User: A leucine set between two glycines marks this site on a heavy-metal-associated domain-containing protein from Geothrix. My binder is a nanobody.

Target: MSSSITLSVPTMTCGHCVSTIRKALLGLGLAEARIDLKAKEVRIAAPASAVPGVLAALSAEGYPATTL

Starting nanobody: EVQLVESGGGTVQPGGSLRLSCEVSGTSILILRAGWDRQAPGKQRELVATIYIIGKIEYADSVKGRFAISRDKDKNTVYLEMNNLKPEDTAVYYCDVLTFDLRTRSAEHSWGQGTQVTVSS

Folding the sequences together gives this model.
């Protein structure tokens, strides 16, 4: 069972950032993720148990994130 | 660093079954994605099955309905149950994992040494 989870990604400031974040999320199976550059937010469908791993993967790419 | 221990290969007749195992060693690691690739003689390595940290599973079309990937969270072990095996499944199967080390905050992509699966009459 997945839930909709919104992540704040304050360092996502440009289109290149969006591309990098999308590639990282694809590597986690999150092809349907929605990335909102203006809001600096990423919305994903994932079980809560997976969230620490998603945050870890984004942090490894230089995009530390927090859940909202 | 992460170490992988693969097992479970062997020789079976067409229609037979095998279960491959891949134990991922290490403390303070997360498996972000794990799966199996295979390479038959003279062919390019191909992705067979993947299980993602979010629980999503993907299979190559050629193995759908016959192979099942799963993971044992308690043992950091990934399994590939292979049923109704065919001669074209003959290959070396490699465990293929992406891990994150919680201490060093870094990701690592690792492959095993491979295990032979032979399907012959």
């Amino acid at each position: 069972m997945s839930s909709s989870i919104t992540l704040s990604v304050p360092t996502m400031t440009c289109g290149h950032c969006v591309s990098t974040i999308r590639k990282a999320l694809l590597g986690l199976g999150l092809a349907e993720a929605r990335i909102d550059l203006k809001a600096k937010e990423v919305r994903i469908a994932a079980p809560a148990s997976a969230v620490p791993g998603v945050l870890a993967a984004l942090s490894a790419e230089g995009y530390p994130a927090t859940t909202l | 660093e992460v170490q992988l221990v693969e097992s479970g290969g062997g020789t079976v007749q067409p229609g037979g079954s095998l279960r491959l195992s891949c134990e991922v060693s290490g403390t303070s690691i997360l498996i972000l994605r794990a799966g199996w690739d295979r390479q038959a003689p003279g062919k390019q390595r191909e992705l067979v099955a993947t299980i993602y940290i979010i629980g999503k599973i993907e299979y190559a079309d050629s193995v759908k309905g016959r192979f099942a990937i799963s993971r044992d969270k308690d043992k950091n072990t990934v399994y590939l149950e292979m049923n109704n095996l065919k001669p074209e499944d003959t290959a070396v199967y490699y465990c293929d994992v992406l891990t994150f080390d919680l201490r060093t905050r870094s990701a690592e992509h690792s492959w095993g040494q491979g295990t032979q699966v032979t399907v012959s009459s």

How do they meet?

Advisor: Every structure and effect here comes from computational prediction, not measurement. Numbering runs sequentially along each chain, without an antibody scheme.

That leucine is target Leu28, between Gly27 and Gly29, and binder Tyr52 in CDR2 lies across this stretch. Binder Ile54 and Lys56 also meet Gly29, while Arg33 hydrogen-bonds to the Gly27 backbone. Binder Leu32, Ile53 and Phe100 reach a target helix rich in alanine. The best design at any point is our baseline.

User: I need a binder at least as good as the baseline. Does p.Ala107Ile clear that bar?

Advisor: Yes, it is predicted to surpass it. Ala107, in CDR3, has no steady contact, whereas isoleucine reaches target Ala57 and Ala60. The longer nonpolar side chain probably bridges a gap to their methyl groups. This design becomes the baseline.

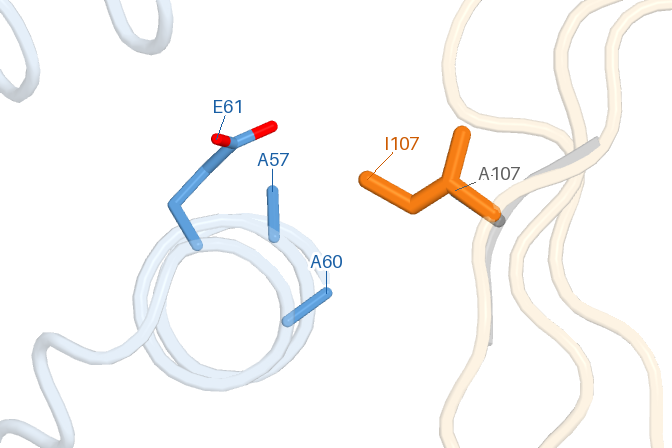
The p.Ala107Ile mutation beside target Ala57, Ala60 and Glu61, with the old side chain gray, the new one orange and target residues blue. Dashes in these pictures mark polar contacts in a single prediction; a bond that most other predictions lack is treated as absent in the text.

User: Compare p.Phe100Tyr with the baseline: which binds more tightly?

Advisor: The tyrosine design, by prediction. Either ring at this CDR3 position rests on target Ala56 and Ala60. The added hydroxyl has no evident hydrogen-bond partner on the target, so the contacts leave the gain unexplained. Tyr100 is carried forward with Ile107.

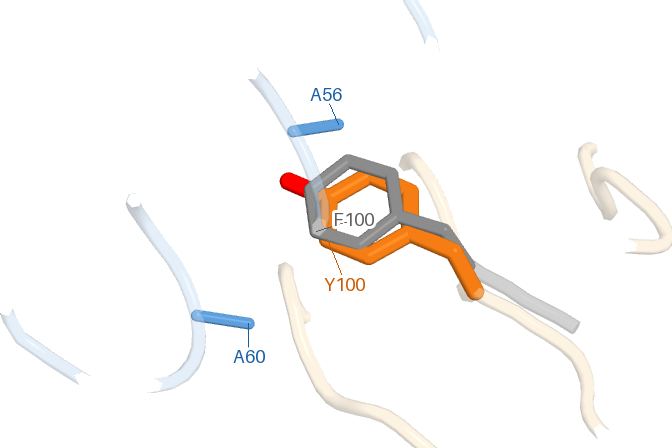
The p.Phe100Tyr mutation beside target Ala56 and Ala60.

User: Can p.Arg105Lys out-bind the baseline?

Advisor: No, it is a predicted tie. Arginine and lysine both merely graze target Ala60 from CDR3. Exchanging positive side chains at the rim probably disturbs little, and Arg105 stays.

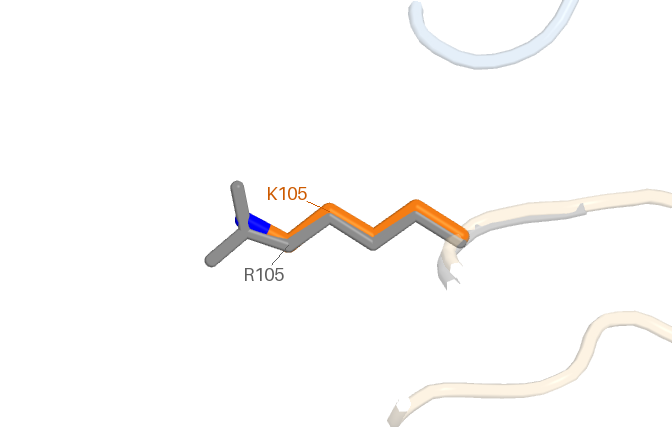
The p.Arg105Lys mutation, with no target residue near enough to draw.

User: Quick question: does p.Tyr100Asp make it bind better?

Advisor: No, predicted binding is far worse. Tyrosine covers target Ala56 and Ala60, but with aspartate the nanobody has no reliable placement. A short, charged group is costly to strip of water, and alanines likely offer nothing in return.

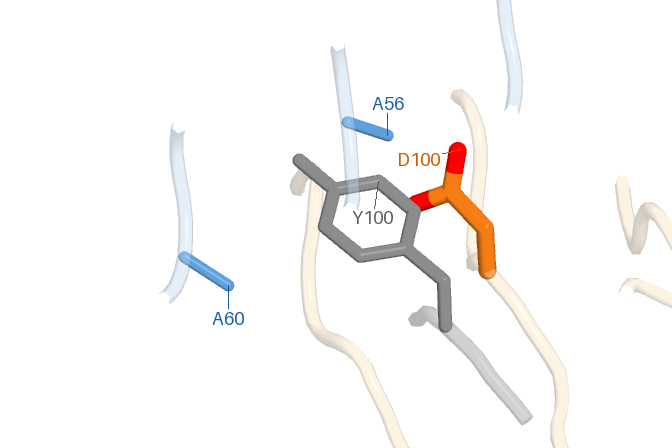
The p.Tyr100Asp mutation beside target Ala56 and Ala60.

User: Does p.Tyr52Trp improve binding, or is it a liability?

Advisor: It is a large predicted liability. Tyr52 lies over target Gly27, Leu28 and Gly29, where the glycines let a ring come close to the backbone. Tryptophan yields no trustworthy complex, perhaps because its double ring is too broad for that fit.

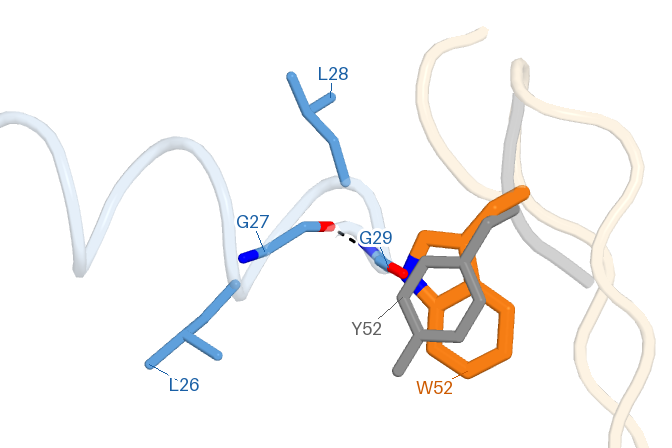
The p.Tyr52Trp mutation beside target Leu26, Gly27, Leu28 and Gly29.

User: State how p.Leu32Ala alters the interaction.

Advisor: The modelled interaction is greatly diminished. In the baseline, Leu32 of CDR1 nestles against target Leu28; with alanine, the binding arrangement becomes uncertain. A lone methyl group probably cannot replace that hydrophobic contact.

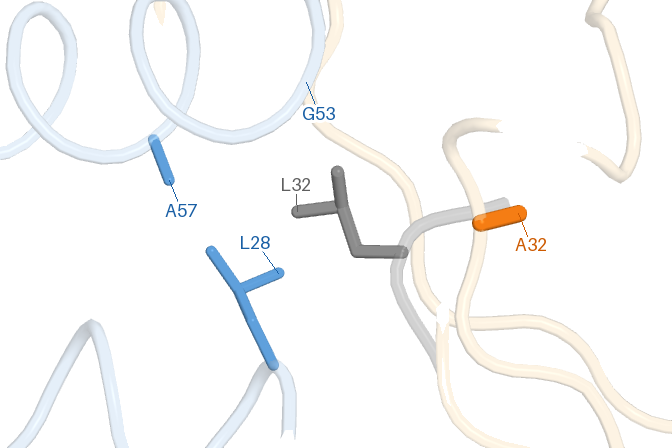
The p.Leu32Ala mutation beside target Leu28, Gly53 and Ala57.

User: Does p.Ile54Val at least match the baseline?

Advisor: No, it is predicted to fall short. Valine keeps this CDR2 position's contacts with target Gly29 and Leu30 and even adds Ala46, so the contacts do not explain the loss. Being a carbon smaller, it may fill the space less well. Ile54 stays.

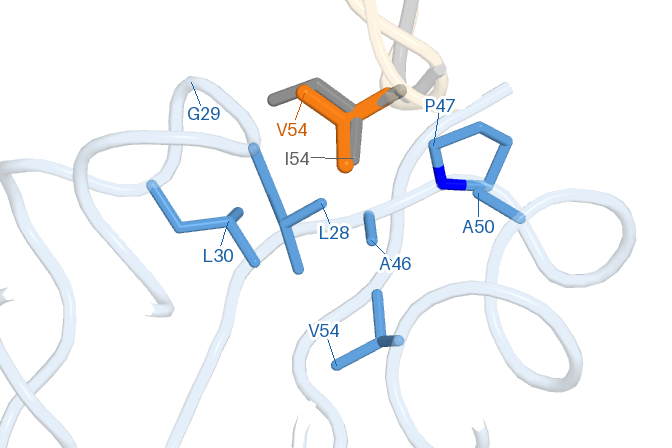
The p.Ile54Val mutation amid target residues including Gly29, Leu30 and Ala46.

User: Which binds more tightly, p.Leu32Tyr or the baseline?

Advisor: The baseline, by a wide computed margin. Leucine meets target Leu28, while tyrosine leaves no dependable fit. Since alanine also fares badly, the space seems to suit a medium aliphatic side chain, and a rigid ring may crowd it.

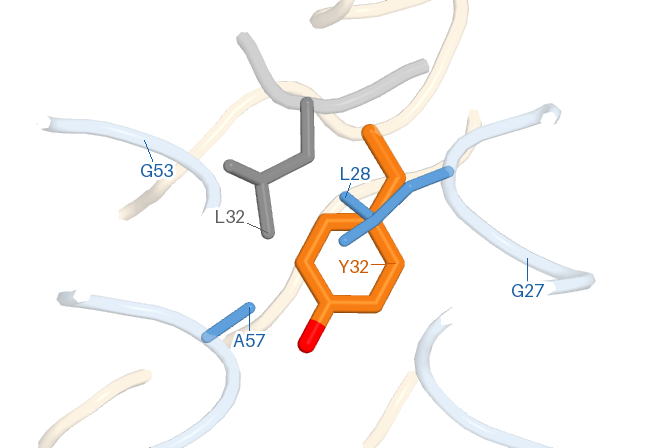
The p.Leu32Tyr mutation beside target Gly27, Leu28, Gly53 and Ala57.

User: Can p.Tyr100Asn beat the baseline?

Advisor: No, it falls far short in the prediction. Where tyrosine covers target Ala56 and Ala60, asparagine only brushes Ala56. It is neutral, so aspartate's charge is probably not the whole problem: both are short and polar against a nonpolar patch.

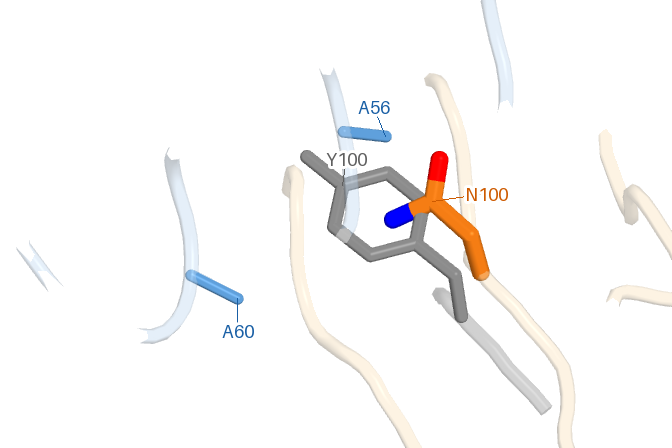
The p.Tyr100Asn mutation beside target Ala56 and Ala60.

User: Does binding go up with p.Ile107Phe?

Advisor: No, it is expected to drop sharply. Isoleucine sits against target Ala57 and Ala60, but the phenylalanine design has no convincing docked position. Alanine appears too short here and the ring too bulky, suggesting that shape matters as well as hydrophobicity.

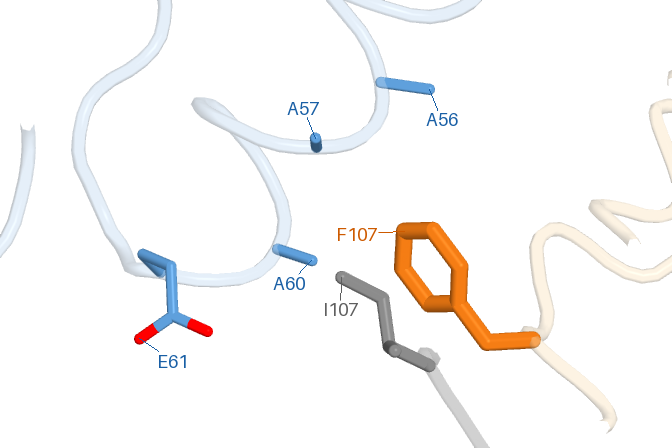
The p.Ile107Phe mutation beside target Ala56, Ala57, Ala60 and Glu61.

User: Is p.Tyr52Phe an improvement or a liability?

Advisor: Neither; it is predicted to be neutral. Phenylalanine covers target Gly27, Leu28 and Gly29 just as tyrosine does. The single ring seems to do the work, with the hydroxyl dispensable. The baseline keeps Tyr52.

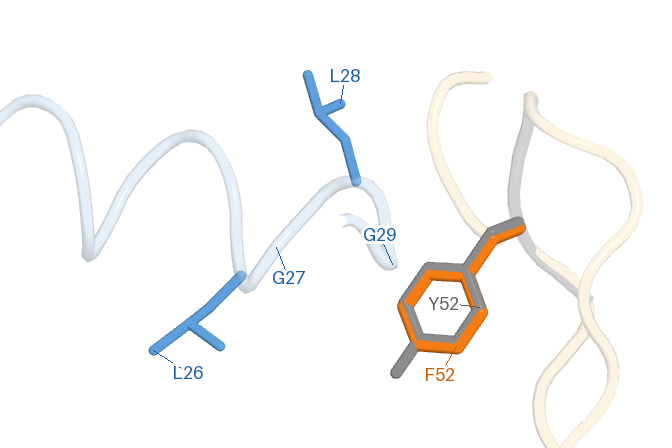
The p.Tyr52Phe mutation beside target Leu26, Gly27, Leu28 and Gly29.

User: What does p.Ile53Asp do to the interaction?

Advisor: It greatly weakens it in the model. Ile53, in CDR2, leans on target Leu28 in the baseline, whereas aspartate only skims Ser49 and Ala50. Binder Tyr52 also loses target Gly27, and binder Tyr100 loses Ala60. Replacing a hydrophobic contact with a charge appears to loosen the wider interface.

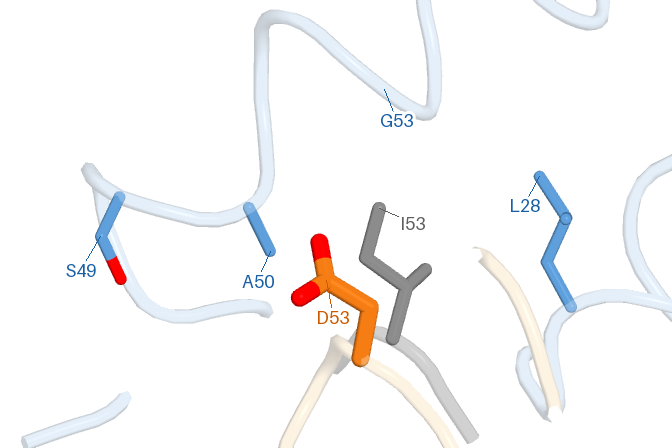
The p.Ile53Asp mutation beside target Leu28, Ser49, Ala50 and Gly53.

User: Is p.Ile53Val at least as good as the baseline?

Advisor: No, its predicted binding is much weaker. Valine is still nonpolar and branched, but isoleucine's contact with target Leu28 fades to light touches on Leu28 and Ala50. Reach probably matters here, and both valine and aspartate lack it.

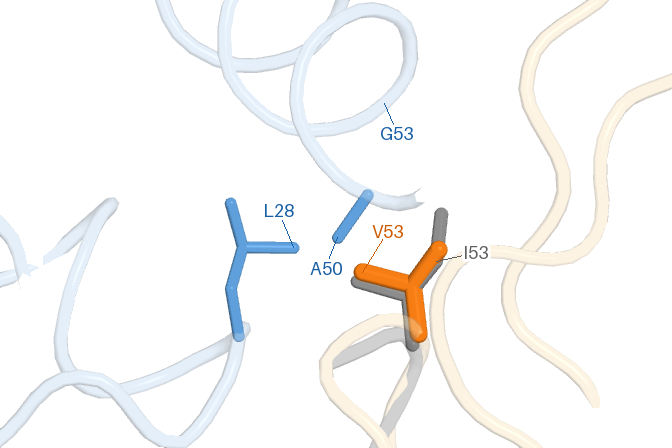
The p.Ile53Val mutation beside target Leu28, Ala50 and Gly53.

User: Between p.Tyr100Leu and the baseline, which holds the target more tightly?

Advisor: The leucine design is predicted to. Leucine keeps target Ala56 but gives up tyrosine's contact with Ala60. Meanwhile, binder Leu32 gains target Ala57, and binder Ile107 trades Ala57 for Glu61. A compact hydrophobic side chain may let its neighbors settle better on the helix, so a ring is apparently unnecessary. The baseline now carries Leu100 and Ile107.

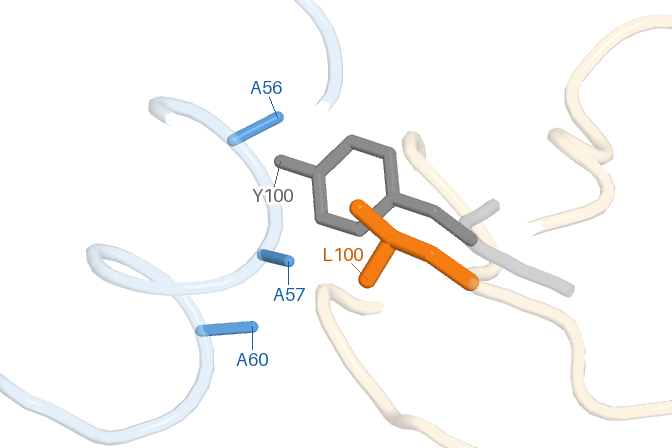
The p.Tyr100Leu mutation beside target Ala56, Ala57 and Ala60.

User: Can p.Arg105Lys out-bind this new baseline?

Advisor: No, the prediction is again a tie. Arginine brushes target Ser59 and Ala60, and lysine just Ala60. The position still looks peripheral, and Arg105 remains.

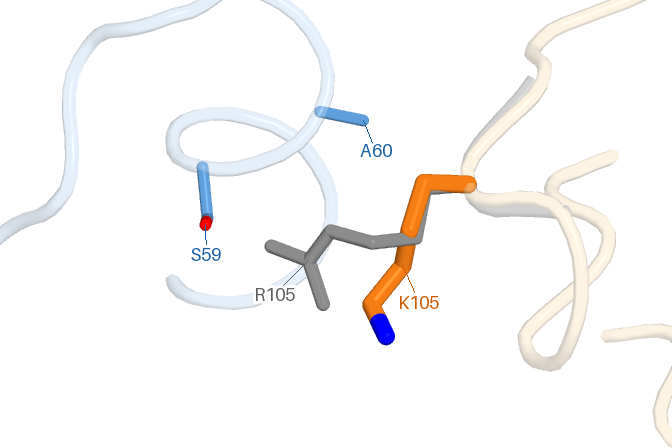
The p.Arg105Lys mutation beside target Ser59 and Ala60.

User: Does p.Leu30Arg in the nanobody help binding?

Advisor: No, computed binding is far worse. Both side chains at this CDR1 position touch target Gly53, so the contacts alone do not account for it. Arginine may be bringing a charge to a surface with nothing to balance it.

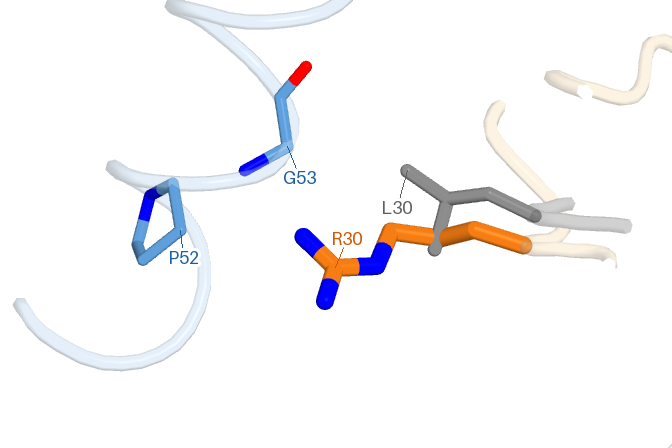
The binder's p.Leu30Arg mutation beside target Pro52 and Gly53.

User: Is p.Ile54Leu a gain or a liability?

Advisor: A severe liability, as predicted. Isoleucine fits against target Gly29 and Leu30, while leucine gives no credible bound arrangement. Leucine has the same size but branches farther from the backbone; valine branches like isoleucine but is smaller, and loses less. This spot seems to want both isoleucine's shape and its length.

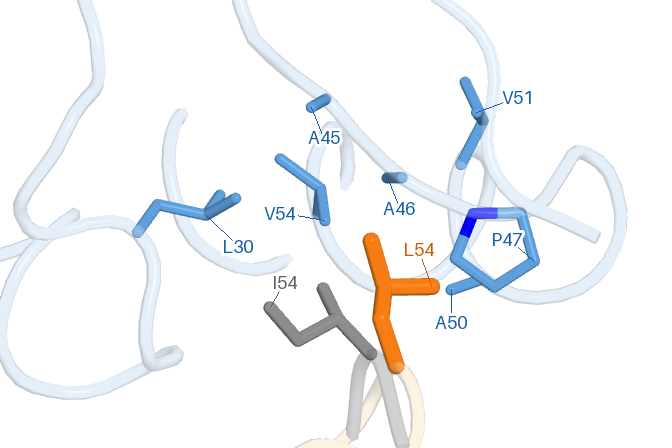
The p.Ile54Leu mutation, overlaid on the baseline's pose, amid target residues including Leu30, Ala46 and Val54.

User: Which design is best overall, and what does this target want?

Advisor: The best carries p.Phe100Leu and p.Ala107Ile. It is predicted to bind far better than the starting nanobody, with a confidently modelled interface.

Its sequence: EVQLVESGGGTVQPGGSLRLSCEVSGTSILILRAGWDRQAPGKQRELVATIYIIGKIEYADSVKGRFAISRDKDKNTVYLEMNNLKPEDTAVYYCDVLTLDLRTRSIEHSWGQGTQVTVSS

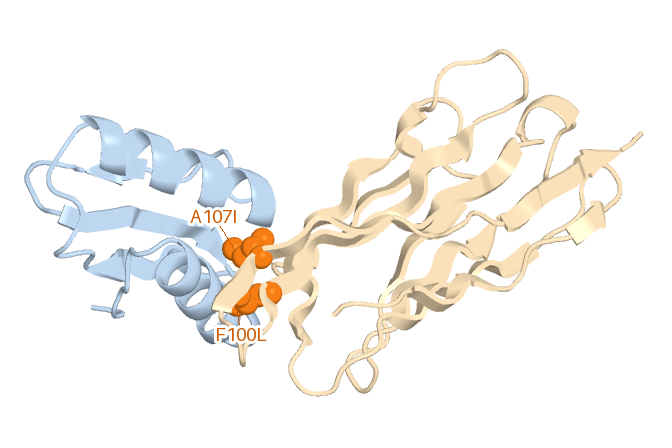
The final complex, with the target pale blue, the binder pale orange and side chains that differ from the start as orange spheres.

The predictions favor closely fitted nonpolar side chains. Over target Gly27, Leu28 and Gly29, they favor a single aromatic ring at binder position 52, either tyrosine or phenylalanine. Binder Leu32 and Ile53 meet target Leu28, and binder Ile54 fits Gly29 and Leu30; every replacement tried at these positions lowers predicted binding.

Along the target helix, they favor medium aliphatic residues: binder Leu30 on Gly53, Leu100 on Ala56, and Ile107 on Ala60 and Glu61. Binder Lys56 and Leu98 also touch the target, at Gly29 and Gly27 respectively, but are untested, and position 105 accepts arginine or lysine.

They disfavor charge at binder positions 30, 53 and 100, a short polar group at 100, and extra ring bulk at 32, 52 and 107. They also disfavor shortening 32, 53 or 54, and even moving the branch point at 54.